Variants of a minibinder against MoeB

The target is the molybdopterin biosynthesis protein MoeB from Pseudomonadota.

Target sequence: MEMQNRYSRHELLKEVGVEGNQKIRLSKVLVIGAGGLGSPAAMYLASAGVGKLTIVDEDTVDLTNLQRQVIHRMSTLGLPKVLSAKVTLQEMNPDVRVVPLMIRPGKELLSNLVREHDVVLDCTDNTDSRYLLNEVCKAEKKPLVTAGAVAFDGQITVLDFRQENSPCYACLFPNHEGKDEKASTKGVFAPLVGILGCMQAAEALKIVGEFGKVLTGRLLMLDARTMQWQEFRYSQSDECPLCGHKDE

Starting binder: ESVLERIAKRFLARKHGLPGVTRKVIGPVESLIEYLEIRIAEFEDSGDTDSANDFQAFLKLSRAFLKALKQ

A model of the two together, with the target as the first chain:
């Protein structure tokens, strides 16, 4: 019995083709967070057949997660999120090597993980993690796909540190007062994280498949109440606390 | 008792659907342990003791987790 070509729908796209699909199949993607953003992102990356998918999250599956974290199930309640995710992803596509890390990596390990992957997805829900990933991905010259969602407000961009003068996350958001506006305190519209996580997967696939255009220098913002999109163009800031020290 | 041992025991104590899901988790944990062993050796060979130490701690917890799942 001959199995059908799982990836035919991508191969039929002229911009992707067999060649673009092969690049996706050989790619290594690092996803930080297996929550609201990470769920749809990991599911679409695995379905698309990325070669290696490393998922990092130190949390366990809670009942309140199941309302939006679609990779997790009632049957995996209490399991580490990354193991719950691996179970789901293995059932979806056994072609993908899923590495589930239930840890909070130190900076050196994180640097090694970033170095070993082709693209990094920031699917985290806290400010400290965003700035750490920004710093590490900039130092390792790896593209970073970052998104955020609180209440009905979503945002997404690509920080492509393979490019010499790429702006970074701190160029956009230099002021981090130490307060996070988390979904646990302000709420979040469940489909909003689904939309943004899928968009993160789309950006990652374009990066590793080497087709299309990504959101470098473009911050997309979505108001999910109205489905109004805004795009803000940005560049490297002389006032950036990270980029503004060019001789360092 | 490690954090992962407590997690495993709580997971096994739940009443819904457990035998099929437990079998689906054991293989992934075994694969994770093999991955960690290889990566620790690589970090030690390259002199990256911080990364090796992070993964050594995780390996110890993962082995305890696997043992709890099998019993």
């Amino acid at each position: 019995m001959e199995m059908q070509n799982r990836y035919s729908r991508h191969e039929l796209l002229k911009e992707v083709g067999v060649e673009g699909n092969q690049k996706i199949r050989l790619s290594k993607v690092l996803v930080i967070g297996a929550g609201g953003l990470g769920s749809p992102a990991a599911m679409y990356l695995a379905s698309a057949g990325v070669g290696k998918l490393t998922i990092v999250d130190e949390d366990t599956v809670d009942l309140t997660n199941l309302q939006r974290q679609v990779i997790h199930r009632m049957s995996t309640l209490g399991l580490p999120k990354v193991l719950s995710a691996k179970v789901t992803l293995q059932e979806m596509n056994p072609d993908v090597r899923v590495v589930p890390l239930m840890i909070r990596p130190g900076k050196e390990l994180l640097s090694n993980l970033v170095r070993e992957h082709d693209v990094v997805l920031d699917c985290t829900d806290n400010t400290d993690s965003r700035y750490l990933l920004n710093e590490v991905c900039k130092a390792e010259k790896k593209p970073l796909v970052t998104a955020g969602a609180v209440a009905f407000d979503g945002q997404i961009t690509v920080l492509d540190f393979r490019q010499e003068n790429s702006p970074c996350y701190a160029c956009l958001f230099p002021n981090h007062e130490g307060k996070d506006e988390k979904a646990s305190t302000k709420g979040v519209f469940a489909p909003l994280v689904g939309i943004l996580g899928c968009m993160q997967a789309a950006e990652a696939l374009k990066i590793v498949g080497e087709f299309g255009k990504v959101l470098t220098g473009r911050l997309l913002m979505l108001d999910a109440r109205t489905m109004q999109w805004q795009e803000f163009r940005y560049s490297q800031s002389d006032e950036c606390p990270l980029c503004g020290h060019k001789d360092e | 008792e490690s954090v992962l041992e407590r997690i495993a025991k709580r997971f096994l104590a739940r009443k819904h659907g457990l035998p099929g899901v437990t079998r689906k988790v054991i293989g992934p944990v075994e694969s994770l342990i093999e991955y960690l062993e290889i990566r620790i050796a690589e970090f030690e060979d390259s002199g990256d003791t911080d990364s090796a130490n992070d993964f050594q701690a995780f390996l110890k917890l993962s082995r305890a987790f696997l043992k709890a799942l099998k019993q």

However plausible they seem, the structures and binding effects described here are predictions, and none has been measured.

1. With the starting binder as the reference, what does K24Y in helix 2 do? Computed binding goes down sharply. The binder's K24 lies against target V87 and forms a salt bridge with target E91. Tyrosine has no charge to offer E91 and only grazes V87, which probably explains the loss. K24 stays.

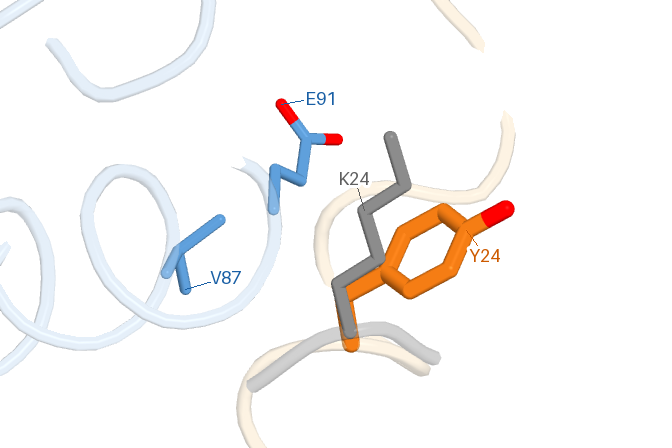
K24Y beside target V87 and E91, with the old side chain in gray, the new one in orange and target residues in blue. Throughout, dashed lines are the polar contacts of just the one model drawn; the discussion ignores those that don't recur across predictions.

2. How does I7L/Y35V fare? This mutant is predicted to bind far more weakly and is set aside. In the reference, I7 in helix 1 rests on target T60 and P80, and Y35 in helix 2 on target V99. The mutant cannot be placed reliably on the target, so its contacts are unknown and neither change can be singled out.

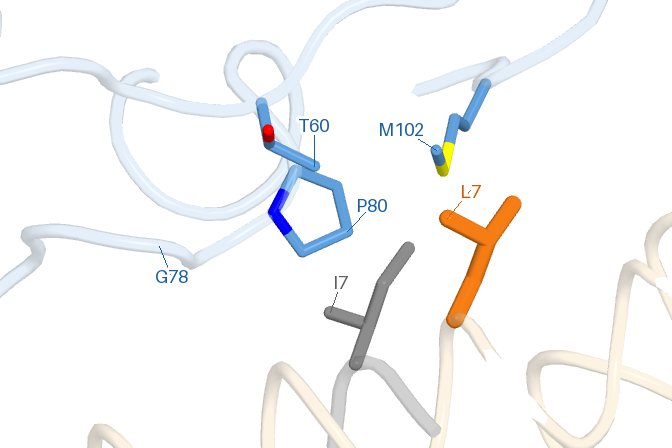
I7L laid onto the reference pose, near target T60, G78, P80 and M102.

3. Does lengthening an acid in helix 3, D54E, matter? Yes, computed binding goes up. Both acids hydrogen-bond to the backbone of target G106 and touch L109, but glutamate also reaches target P105. Its extra methylene seems to add packing while preserving the polar contact. This mutant becomes the reference.

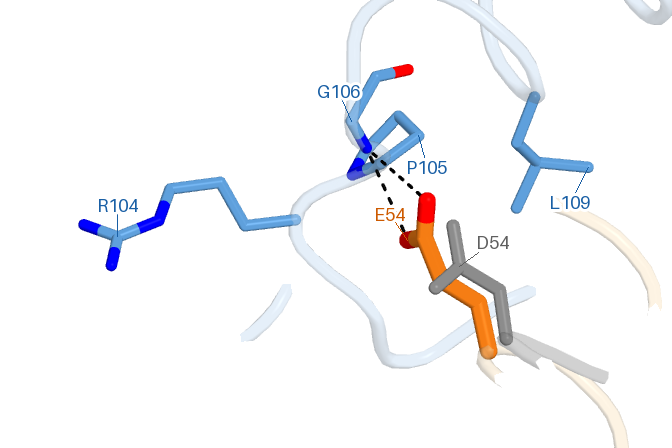
D54E with target R104, P105, G106 and L109.

4. What follows from L32Y/R39K in helix 2? Computed binding drops steeply, and the reference stands. Binder L32 only brushes target P100 and L101, while R39 forms a salt bridge with target E116. Tyrosine may be too bulky, or the shorter lysine may pair less well, but the mutant yields no trustworthy complex in which to check either idea.

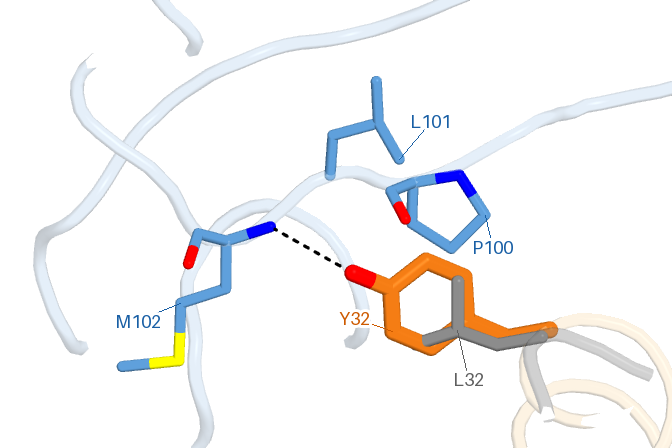
L32Y near target P100, L101 and M102.

5. What is the effect of S51A/F58E in helix 3? Computed binding is about the same, so neither change is kept. Alanine gives up serine's hydrogen bonds to target N112 and the L109 backbone, while the binder's backbone gains bonds to target E108. Binder F58 covers target L101, M102 and I103; glutamate loses I103 but hydrogen-bonds to the M102 backbone. Gains and losses may offset each other.

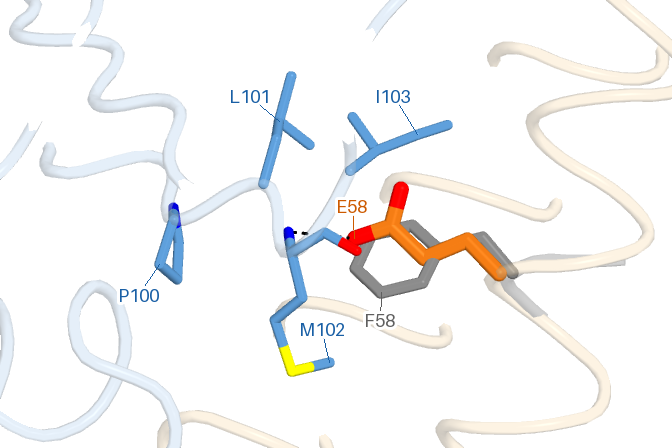
F58E against target P100, L101, M102 and I103.

6. How does P28I/D48Y compare? It is predicted to bind more tightly and becomes the reference. In helix 2, P28 touches target K86, whereas isoleucine spreads across K86, V87 and Q90. In the following loop, tyrosine lies against target E108 and N112, giving up a hydrogen bond to N112 but removing a negative charge beside E108. Broader packing or reduced repulsion could be responsible, although binder D50 now brings its own charge near E108.

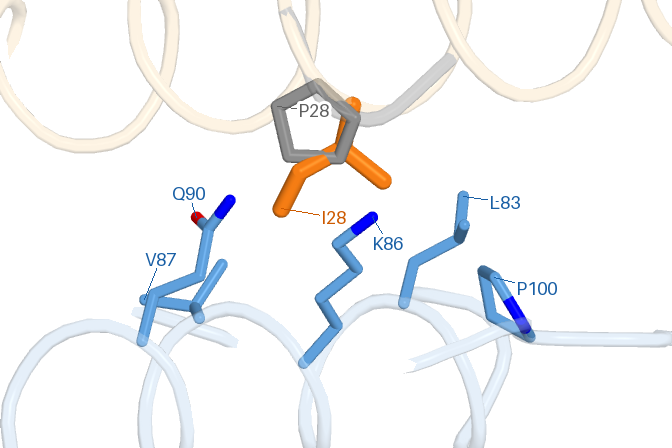
P28I among target L83, K86, V87, Q90 and P100.

7. What happens with V21Q/V25Y in helix 2? Computed binding goes down, and both valines stay. Each makes only glancing contact in the reference. Glutamine skims target V87 instead of S75 and T76, and tyrosine settles on target L79 and V87. With packing apparently increased, the contacts do not explain the decline.

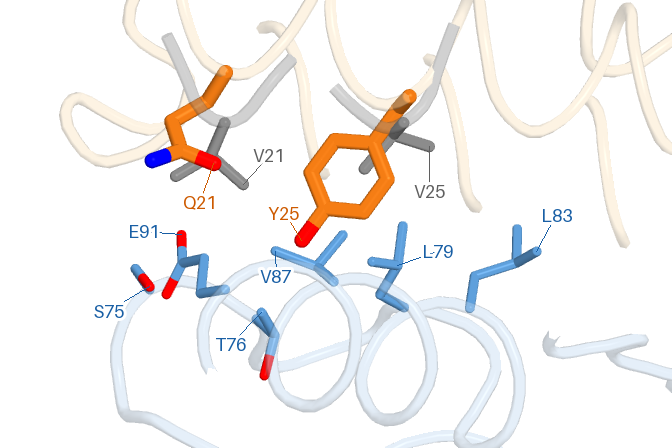
V21Q and V25Y with target S75, T76, L79, L83, V87 and E91.

8. What does removing a side chain with I7G do? Computed binding rises, giving a new reference. Glycine loses most of isoleucine's contact with target T60, but other binder residues gain: R10 forms a salt bridge with target D62, F11 meets target G78, and V25 meets target L79. Less bulk here may let helix 1 sit better against the target's loops.

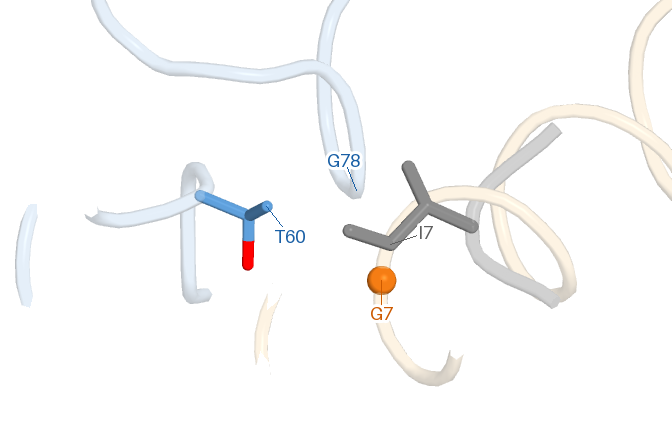
I7G near target T60 and G78, with the old binder laid onto the new pose.

9. Where does A8M/F58V lead? The mutant is predicted to bind more tightly, and both changes are carried forward. Methionine keeps the backbone-to-backbone hydrogen bond with target G78 and adds nonpolar contact with target P80 and M102. Valine retains target M102 and I103 but leaves L101, which binder Y35 now touches. Methionine's added packing is a plausible cause, though the pair does not isolate it.

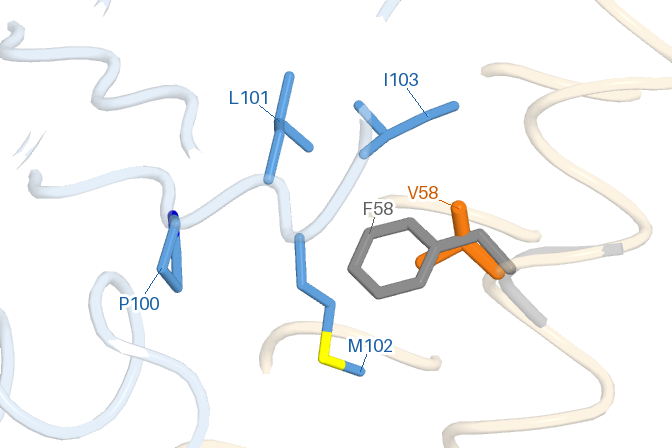
F58V beside target P100, L101, M102 and I103.

10. Does the isomer swap I28L make a difference? Computed binding hardly moves, and I28 remains. Leucine still lies on target K86 and V87 but loses Q90, suggesting that the Q90 contact is dispensable and that either branched side chain suits this helix.

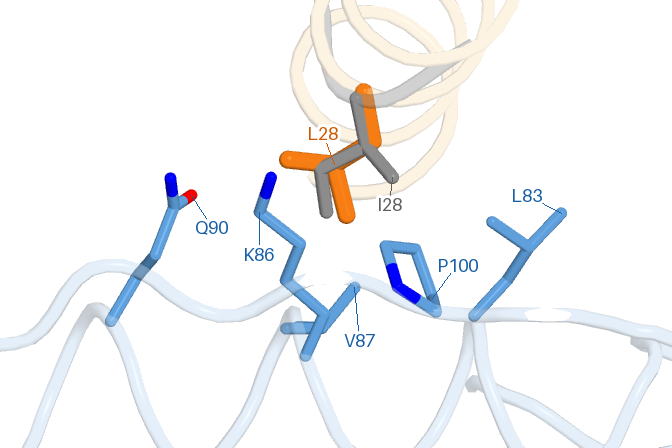
I28L among target L83, K86, V87, Q90 and P100.

11. What about a larger ring, Y48W? Predicted binding is essentially unchanged. Tryptophan rests on target E108 and N112 just as tyrosine does, so its extra surface appears to find no new partner. The reference keeps Y48.

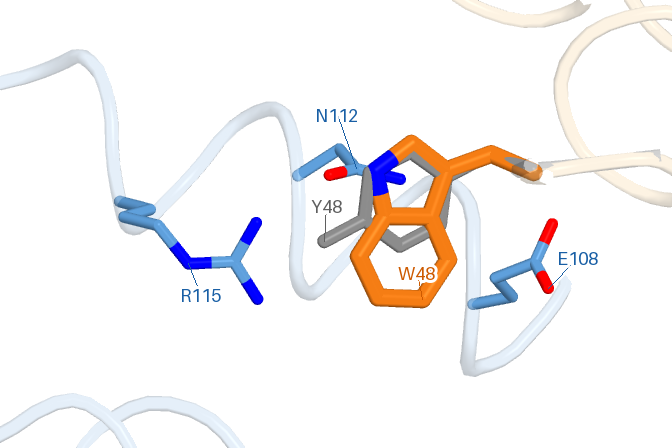
Y48W with target E108, N112 and R115.

12. How does S51A/S62A in helix 3 turn out? Computed binding holds level, and the serines are retained. A51 loses the side-chain hydrogen bonds to target E108, N112 and the L109 backbone, but keeps its backbone bond to E108 and nestles against E108 and L109. Binder T49 gains a backbone bond to E108, which may compensate. Binder residue 62 scarcely reaches target M102 in either form.

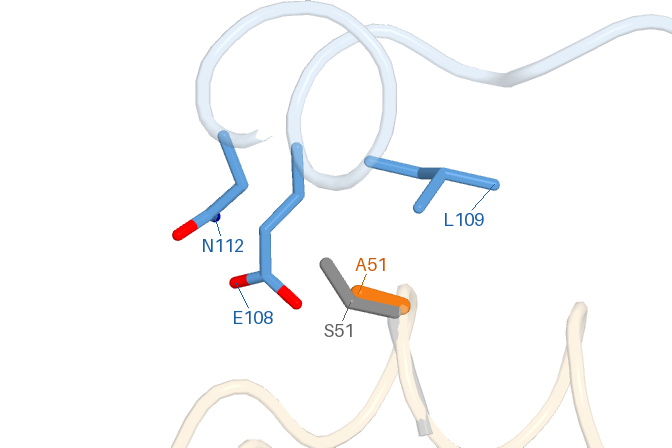
S51A beside target E108, L109 and N112.

13. What does Y35Q do? It leaves computed binding about where it was and is not adopted. Tyrosine lies on target V99 and L101, whereas glutamine only skims R97 and V99, so the ring seems optional. This casts suspicion on I7L in mutant 2, although valine at position 35 could carry a cost that glutamine does not.

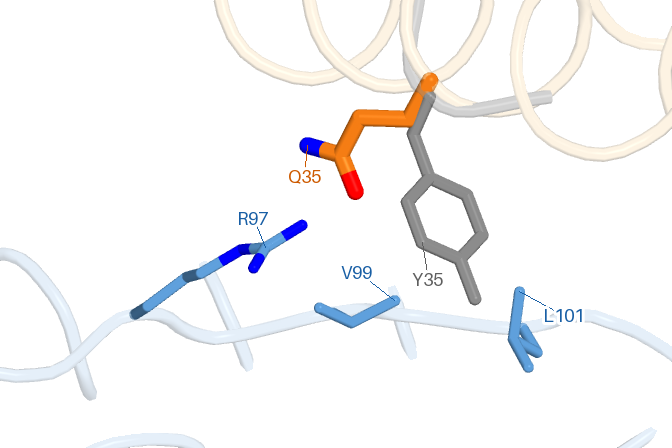
Y35Q near target R97, V99 and L101.

14. Does trading a methyl for a hydroxyl, V58T, matter? There is no appreciable shift in computed binding, and V58 stays. Threonine keeps target M102 and loses I103, which binder F55 picks up. The neighbor may be covering the gap.

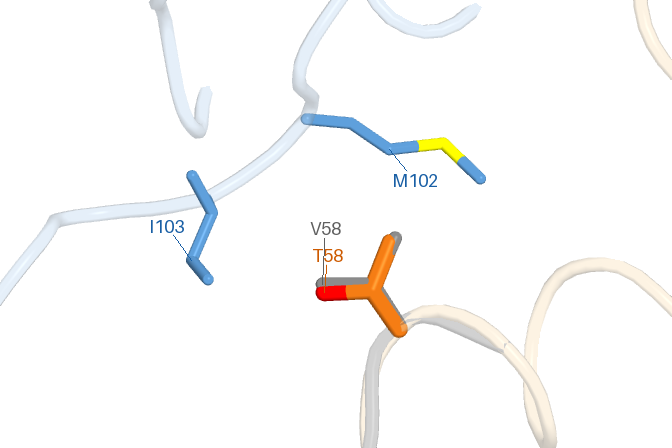
V58T against target M102 and I103.

15. What results from Y48D/V58T? The mutant is predicted to bind about as tightly as the reference, which is retained. T58 behaves as before. Aspartate restores both the hydrogen bond to target N112 and the like charge near E108, while binder D50 loses its own close charge approach. Since V58T alone is neutral, Y48 seems to add little, pointing to P28I as the likelier source of the gain in mutant 6.

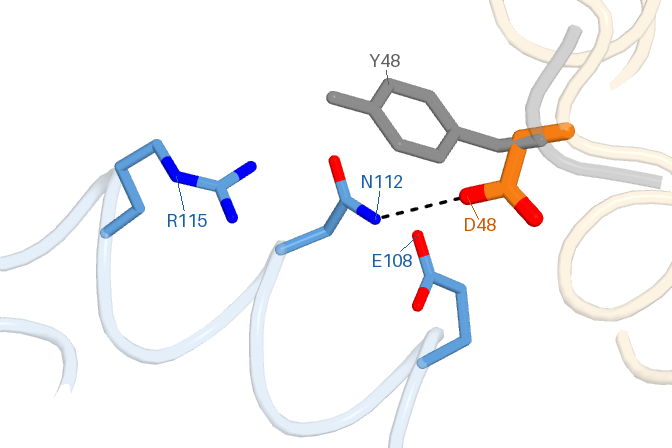
Y48D with target E108, N112 and R115.

16. How does helix 1 respond to L4G/F11H? Weaker binding is predicted, and the mutant is dropped. Binder L4 spans target E58, P80 and M102, while glycine merely grazes T60. Histidine keeps phenylalanine's contact with target L79 but not G78, and binder M8 loses its backbone hydrogen bond to G78. The helix probably sits less snugly, though either change could be the cause.

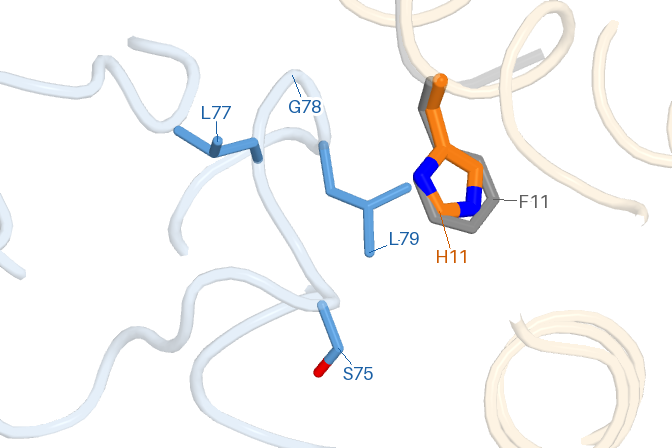
F11H near target S75, L77, G78 and L79.

17. What comes of L18I/K24R? Computed binding stays much the same, and the reference is unchanged. In the binder's first loop, isoleucine makes less contact with target S75 than leucine does. Arginine preserves the salt bridge to target E91. Set beside K24Y, this suggests that positive charge is what counts at position 24.

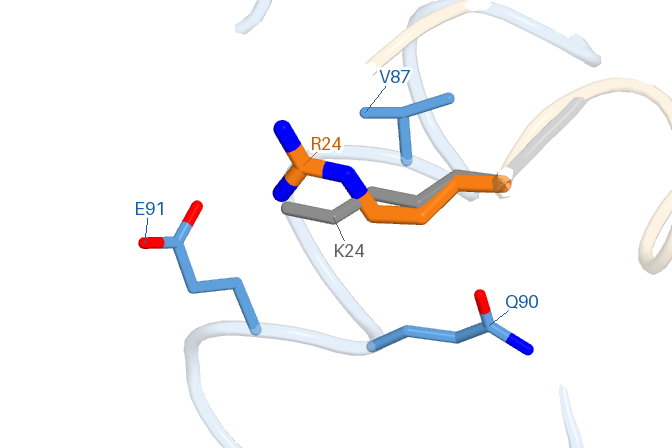
K24R beside target V87, Q90 and E91.

The best design overall is mutant 9, which carries I7G/A8M/P28I/D48Y/D54E/F58V and is predicted to bind far more tightly than the starting binder.

Final sequence: ESVLERGMKRFLARKHGLPGVTRKVIGIVESLIEYLEIRIAEFEDSGYTDSANEFQAVLKLSRAFLKALKQ

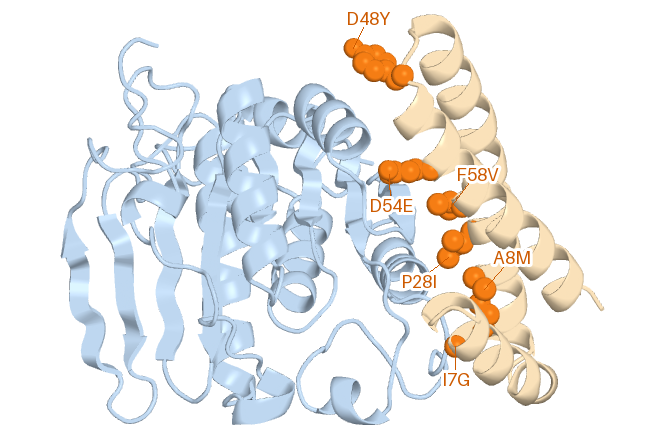
The whole final complex, with the target in pale blue, the binder in pale orange and side chains that differ from the start as orange spheres.

On binder helix 1, the predictions favor nonpolar side chains at positions 4, 8 and 11, covering target G78, L79, P80 and M102. They also favor glycine at 7, which appears to let binder R10 pair with target D62. On helix 2, they favor a positive charge at 24 for target E91 and a branched aliphatic residue at 28 for target K86 and V87. Binder R39, paired with target E116, is safest retained, although it is never changed alone. On helix 3, glutamate is preferred to aspartate at 54, facing the target's G106 backbone. Binder F43, F55 and F65 supply further modelled packing but are untested.

Binder positions 48, 51 and 58 tolerate the alternatives tried, and 35 accepts glutamine. The predictions argue against replacing the charge at 24 with tyrosine, against trimming helix 1's packing with L4G/F11H, and against the pairs I7L/Y35V, L32Y/R39K and V21Q/V25Y.